# Side-chain choices in a nanobody against a plasmid stabilization protein

How do you grip a helical surface where greasy side chains lie right beside charges of both signs? A binder has to cover the hydrophobic patches without stranding polar groups away from water. That was the problem for a nanobody directed at a bacterial plasmid stabilization system protein. All structures here were computed, and every effect on binding is an estimate untested by experiment.

The target sequence: MNATLVLLPEAKKDVEHAYRWYEEQSLGLGMEFLRCLEVILTSIQHTPTIYPTVQGTCRRAILRRFPYAVFFEIEQERNSCTVYSVFHCAQDPDKWQERLT

The starting nanobody: DVQLVESGGGLVQPGGSLRLSCAASGFTPNTQSIGWFRQAPGKEREFIGAINLLVDLPYYEVSEKGRFTISRDNSKNTLYLQMNSLRPEDTAVYYCAAIRYSVGGEETYYWGQGTLVTVSS

In silico complex, binder last:
Amino acid sequence: MNATLVLLPEAKKDVEHAYRWYEEQSLGLGMEFLRCLEVILTSIQHTPTIYPTVQGTCRRAILRRFPYAVFFEIEQERNSCTVYSVFHCAQDPDKWQERLT
Amino acid sequence: DVQLVESGGGLVQPGGSLRLSCAASGFTPNTQSIGWFRQAPGKEREFIGAINLLVDLPYYEVSEKGRFTISRDNSKNTLYLQMNSLRPEDTAVYYCAAIRYSVGGEETYYWGQGTLVTVSS
């Protein structure tokens, strides 16, 4: 499947926020985050169904080297995937902060 | 097919400024970046920075931060590289490139023809 990928405005802000945060931790780390994100977005476009549903029709794809997930849904009749958010995997801020140390 | 055409190169004096343009066509912008590279005589091609087309977010090689700015116009058909405080060491052929990622994470580059920038008195 070569789906059209649509990021909602909130998801774009999620990405910018994560990028800025990683750049503040270490110069160049935000670039690494964006690179990993582009890889997972490409995978979503081609094989979106390999990612499990987590609530209703919403699916979650987890980045390999960063504790972030992409939340999206498939609109098969439109051959598209809509990305709702790009969010830190841990619900507890202490947990993902420990991964950074 | 992706087509990239750079323009705006030329001769400029040290301390000067120059704005390069990259006219891009023939691609789907969803998950790709378009970026700038340069190659000085006798040197390897080096990355300057890129913009992620999906989130419209510029990012830079750490060593180039501060003097060079990447932007895109509202039509999203043209990428710019604003170069300030130019030095003789910035003399190079400047290339625009589209960057694509495979599902396996391999990078593929689609190159423009390049535009020469010469910084000399």

I'll number each chain sequentially, without an antibody scheme. At the start, the binder's CDR2 loop covered the target's Val15, Tyr19, Met31 and Leu34, while all three CDR loops hydrogen-bonded to its Glu38. Each variant made one substitution in the current lead, the best design up to that point.

## Glu107Arg

In the binder's CDR3, Glu107 formed a salt bridge with target Arg35. The predicted effect of Glu107Arg on binding: strongly favorable. This variant became the current lead.

The arginine lay against Arg35, positive beside positive, which hardly explains the gain. Elsewhere, binder Pro29 and Tyr101 picked up target Asn2 and Thr42, respectively, so the interface may have resettled.

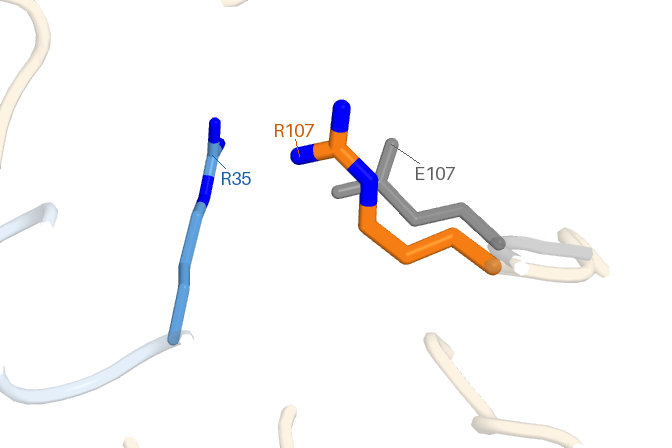
Glu107Arg beside target Arg35, with the old side chain gray, the new one orange and the target blue. Each close-up shows one of several predicted models, with close polar atoms joined by dashes; the text follows the consensus of the predictions, so the two can differ.

## Gln32Ala

Over in CDR1, Gln32 rested against target Glu38 and hydrogen-bonded to Thr42 and Gln45. Under the Gln32Ala variant, interaction with the target was predicted to be disfavored.

Alanine still touched Glu38 but made neither hydrogen bond, suggesting that glutamine's well-placed amide mattered.

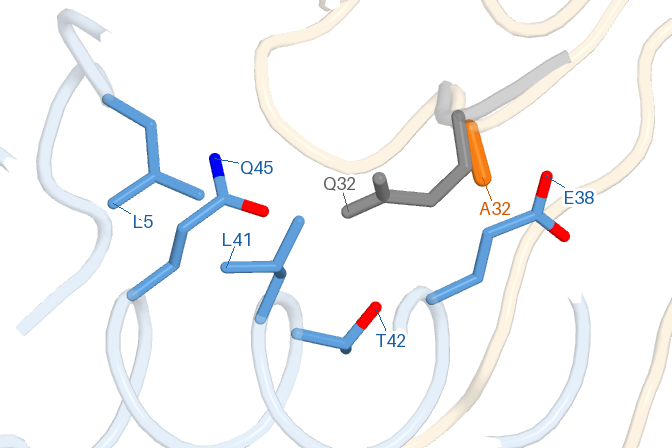
Gln32Ala with target Glu38, Thr42 and Gln45.

## Arg107Gly

Arg107Gly removed the CDR3 side chain lying against target Arg35. The binder bearing it was expected to stick far worse than the current lead.

The complex could not be modeled reliably, so I have no contacts to interpret. Glycine may have cost both contact surface and loop stiffness.

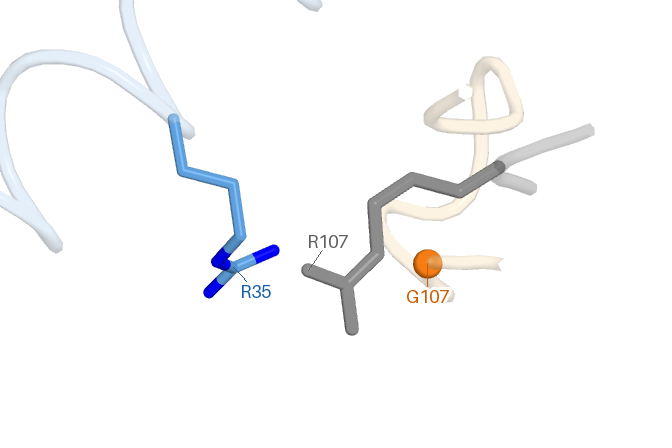
Arg107Gly with target Arg35.

## Leu54Ile

In CDR2, Leu54 met two strand residues of the target, Leu5 and Leu7. I'd call Leu54Ile a predicted loser for binding.

Isoleucine kept both neighbors and added target Leu41, so the contacts don't account for the decline. Branching nearer the backbone may have suited the loop less well.

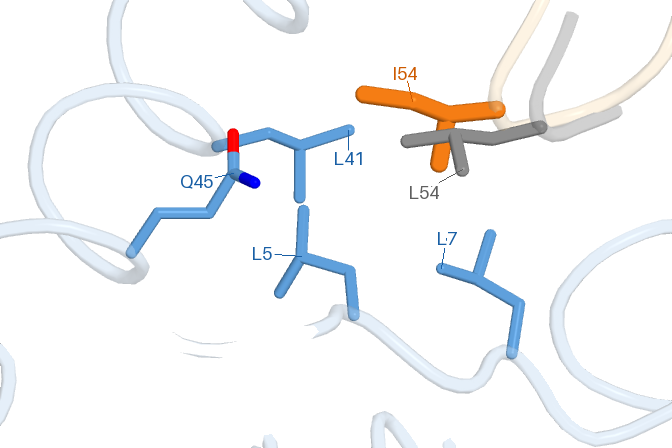
Leu54Ile among target Leu5, Leu7 and Leu41.

## Gly105Arg

Gly105, in CDR3, only grazed target Val39. The computed verdict on Gly105Arg: strongly unfavorable.

Arginine found no lasting partner, while binder Leu54 lost target Leu7 and binder Tyr101 lost target Thr42. Perhaps the loop depended on glycine's small size or unusual backbone freedom.

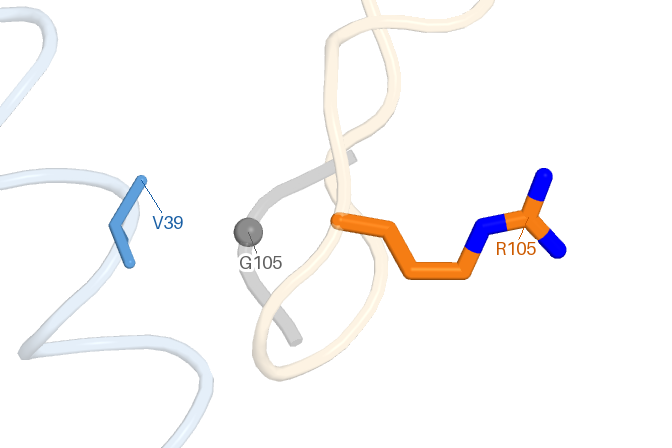
Gly105Arg with target Val39.

## Gly105Trp

Gly105Trp put an aromatic ring at that same spot near target Val39. Under this variant, the modeled interaction was heavily disfavored.

Tryptophan made no consistent contact either. Since it is uncharged, bulk or backbone geometry seemed a likelier shared problem than charge.

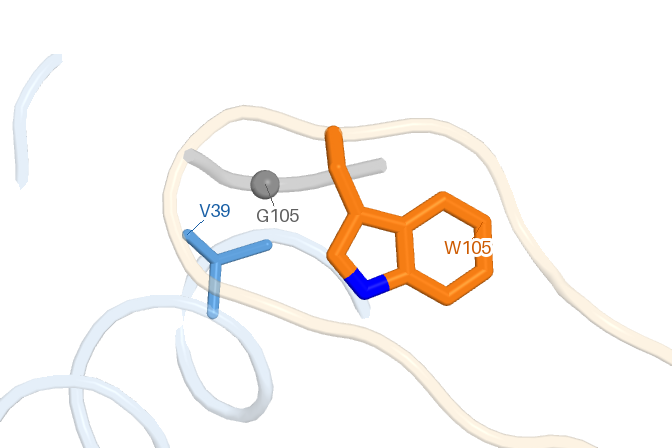
Gly105Trp with target Val39.

## Tyr59Phe

Tyr59 of CDR2 lay across target Tyr19, Met31 and Leu34. The binder bearing Tyr59Phe was predicted to stick less well than the current lead.

The ring kept all three neighbors, although binder Pro29 lost target Asn2. Only a hydroxyl had been removed, and the contacts showed no clear role for it.

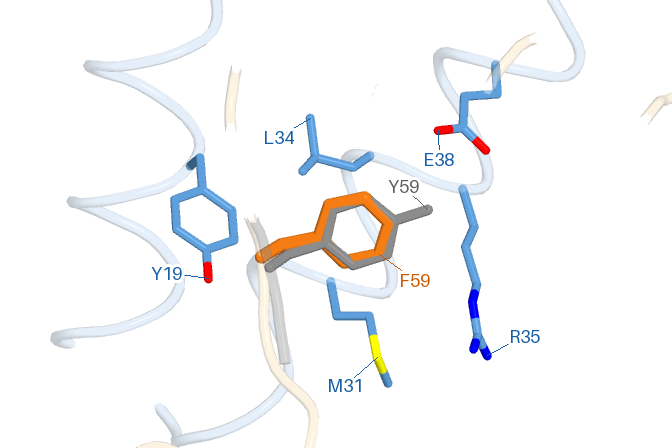
Tyr59Phe against target Tyr19, Met31 and Leu34.

## Ser102Tyr

In CDR3, Ser102 just brushed target Thr42. I'd call Ser102Tyr about neutral for predicted binding, and serine stayed.

Tyrosine touched Thr42 just as lightly, while a few contacts shifted elsewhere. The added ring probably lay mostly outside the interface.

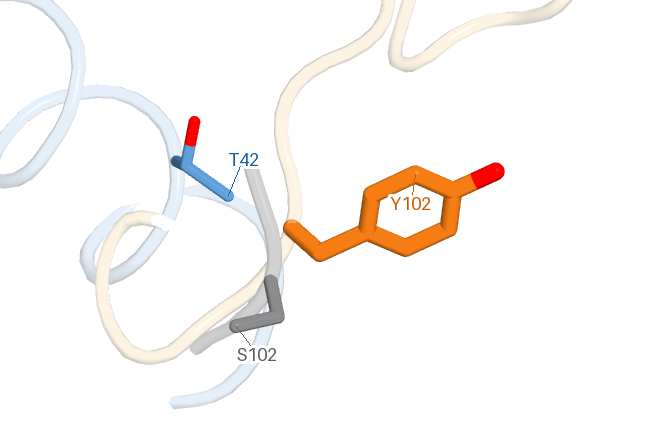
Ser102Tyr near target Thr42.

## Tyr59Ala

Tyr59Ala took away the CDR2 ring covering target Tyr19, Met31 and Leu34. The expected effect on binding: unfavorable.

Alanine retained Tyr19 and Met31 but fell short of Leu34, and binder Pro29 again lost target Asn2. Together with the phenylalanine result, this suggested that the whole tyrosine was useful.

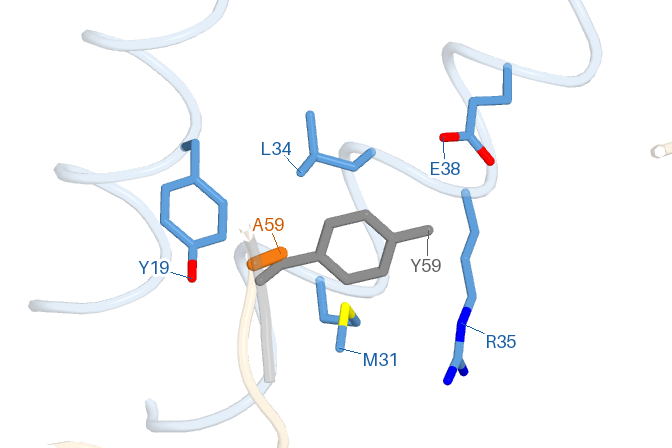
Tyr59Ala facing target Tyr19, Met31 and Leu34.

## Gly105Lys

Back in CDR3, Gly105Lys placed a flexible, charged chain where glycine had skimmed target Val39. Under this variant, interaction was computed to be strongly disfavored.

Lysine settled on nothing, and the binder's Pro29 and Leu54 lost target Asn2 and Leu7, respectively. As with arginine and tryptophan, I suspect a large residue distorted the loop.

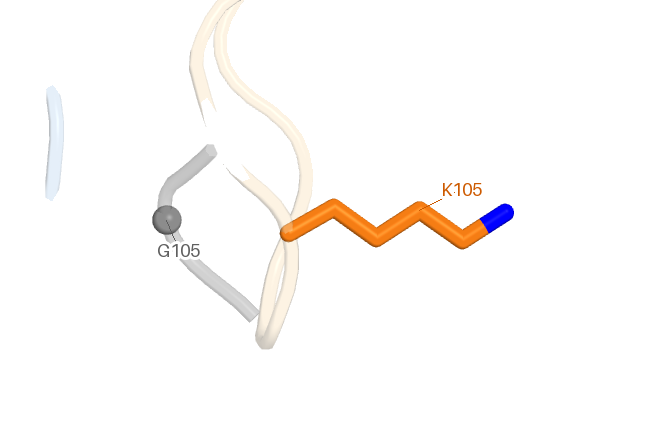
Gly105Lys, with the old binder laid onto the new pose and no target residue close enough to draw.

## Tyr101Val

Tyr101 in CDR3 hydrogen-bonded to target Glu38 and pressed against Glu38, Val39 and Thr42. The binder bearing Tyr101Val was predicted to stick better than the current lead, and replaced it.

Valine kept touching Glu38 and Val39, and its backbone now hydrogen-bonded to Thr42. The smaller side chain may have let the main chain approach the helix, making up for the lost bond to Glu38.

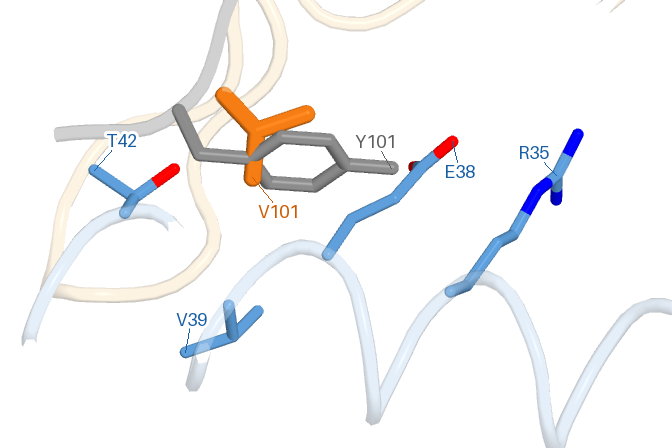
Tyr101Val with target Glu38, Val39 and Thr42.

## Val55Thr

Val55 in CDR2 leaned on target Lys12 and Val15. I'd call Val55Thr roughly neutral for modeled binding, and it was not kept.

Threonine held only Val15, but binder Asp56 gained a salt bridge with Lys12. The gains and losses may have canceled.

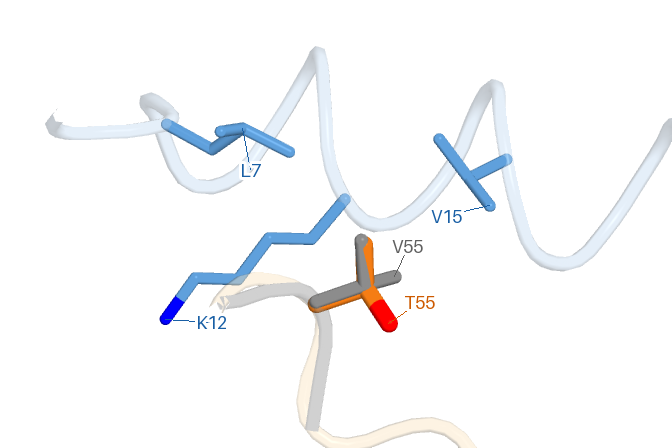
Val55Thr near target Leu7, Lys12 and Val15.

## Gln32Tyr

In the current lead, CDR1's Gln32 touched target Glu38 and hydrogen-bonded to Thr42. The prediction for Gln32Tyr: unfavorable.

Tyrosine hydrogen-bonded to Thr42 and Gln45 and reached Leu41. However, the binder's Ser33, Phe47 and Val103 lost contacts with the target, so fitting the ring may have cost more than its bonds returned.

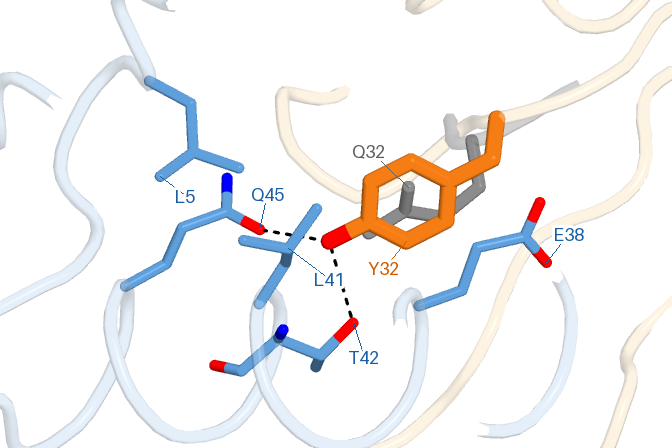
Gln32Tyr among target Glu38, Leu41, Thr42 and Gln45.

## Ser33Thr

Next door in CDR1, Ser33 hydrogen-bonded to target Glu38. Under the Ser33Thr variant, predicted interaction was essentially unaffected, and serine remained.

Threonine made the same bond, apparently with room for its extra methyl group.

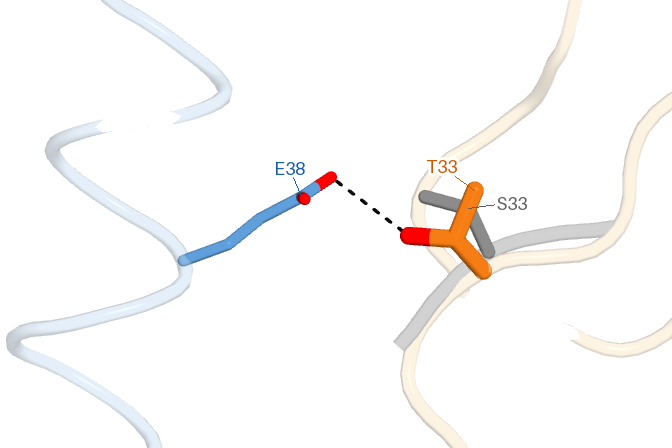
Ser33Thr beside target Glu38.

## Pro58Thr

Pro58 in CDR2 had only glancing contact with target Tyr19. The binder bearing Pro58Thr was expected to stick better than the current lead, and was carried forward.

Threonine itself had no persistent contact with the target. Binder Val55 traded target Lys12 for Leu7, and binder Ser33 lost its bond to Glu38. Those changes offer no clear explanation, though removing proline's ring may have relaxed the loop.

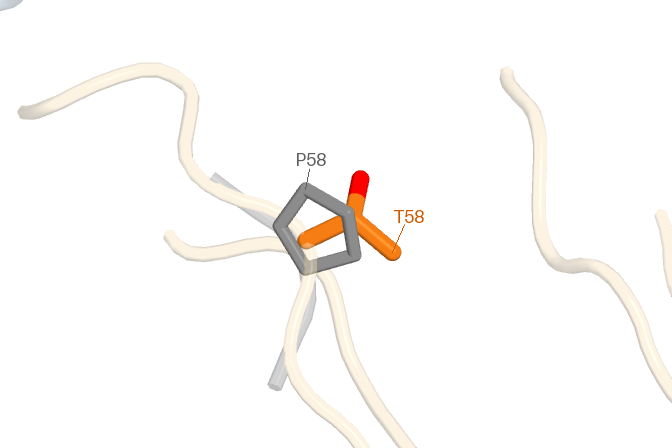
Pro58Thr, with no target residue close enough to draw.

## Gln32Leu

CDR1's Gln32 now lay against target Glu38, hydrogen-bonding to its backbone and to Thr42. I'd call Gln32Leu a heavy loser for predicted binding.

Leucine kept the Glu38 contact without either bond, and binder Pro29 lost its backbone bond to target Gln45. Alongside alanine and tyrosine, this suggested that the position needed both polarity and the proper size.

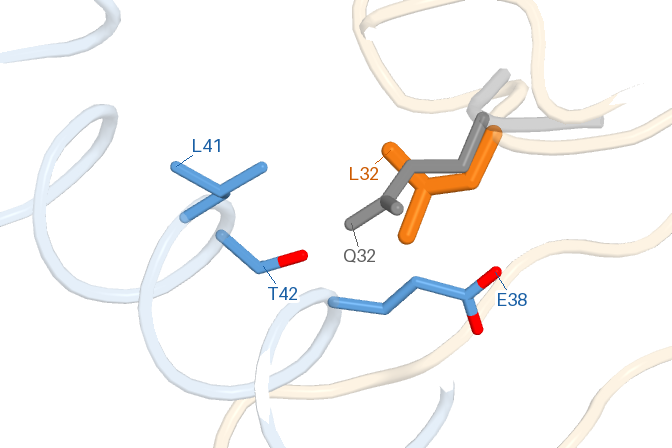
Gln32Leu with target Glu38, Leu41 and Thr42.

## Ser33Tyr

By now, Ser33 in CDR1 scarcely reached target Glu38. The modeled effect of Ser33Tyr: strongly unfavorable.

No trustworthy arrangement of the complex emerged. Since threonine had been tolerated earlier, crowding by the ring is a plausible cause.

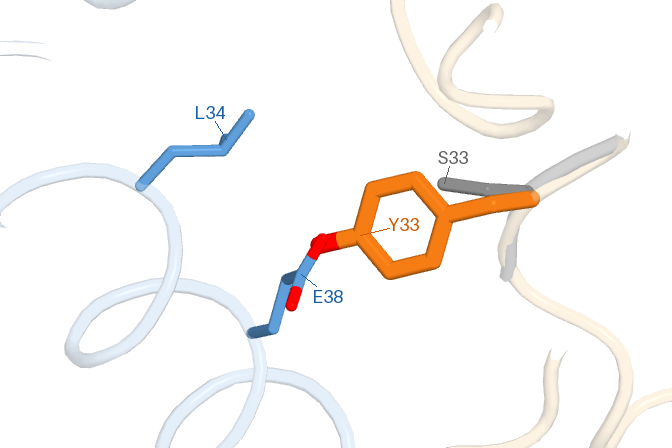
Ser33Tyr laid onto the earlier design's pose, with target Leu34 and Glu38.

## Pro29Ser

Pro29 in CDR1 hydrogen-bonded through its backbone to target Gln45. Under the Pro29Ser variant, computed interaction was about unchanged, so proline stayed.

Serine preserved that bond and added one to target Asn2. The new bond may have done little more than replace one to water.

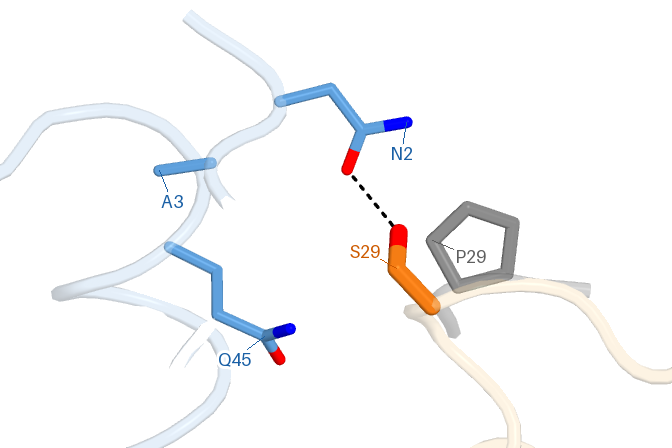
Pro29Ser near target Asn2, Ala3 and Gln45.

## Glu107Arg, Tyr101Val and Pro58Thr together

The best design carried these three substitutions. Its interface was modeled with confidence, and its predicted binding was far better than the starting nanobody's.

The final sequence: DVQLVESGGGLVQPGGSLRLSCAASGFTPNTQSIGWFRQAPGKEREFIGAINLLVDLTYYEVSEKGRFTISRDNSKNTLYLQMNSLRPEDTAVYYCAAIRVSVGGERTYYWGQGTLVTVSS

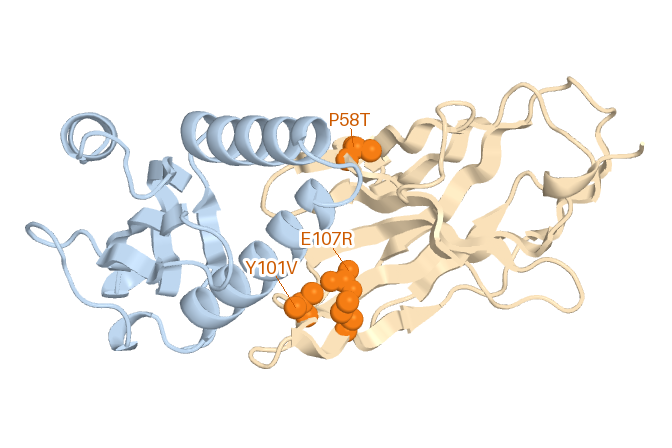
The final complex, with the target pale blue, the binder pale orange and the substituted side chains as orange spheres.

So what does this target want? The predictions favored a hydrophobic face on CDR2, with Leu54 on target Leu41, Val55 on Leu7 and Val15, and Leu57 and Tyr59 around Tyr19 and Leu34. Details mattered: leucine beat isoleucine at 54, and tyrosine beat phenylalanine and alanine at 59.

Around target Glu38 and Thr42, they favored a hydrogen-bonding glutamine at binder position 32, a small residue at 33 and a compact valine at 101. At 107 they favored arginine, which in the final model formed a salt bridge with Glu38, possibly offsetting the nearby positive charge of target Arg35.

They also favored glycine at binder position 105 and threonine over proline at 58, probably for loop shape. Above all, the predictions argued against large residues at 105, tyrosine at 33, glycine at 107 and a greasy leucine in place of Gln32.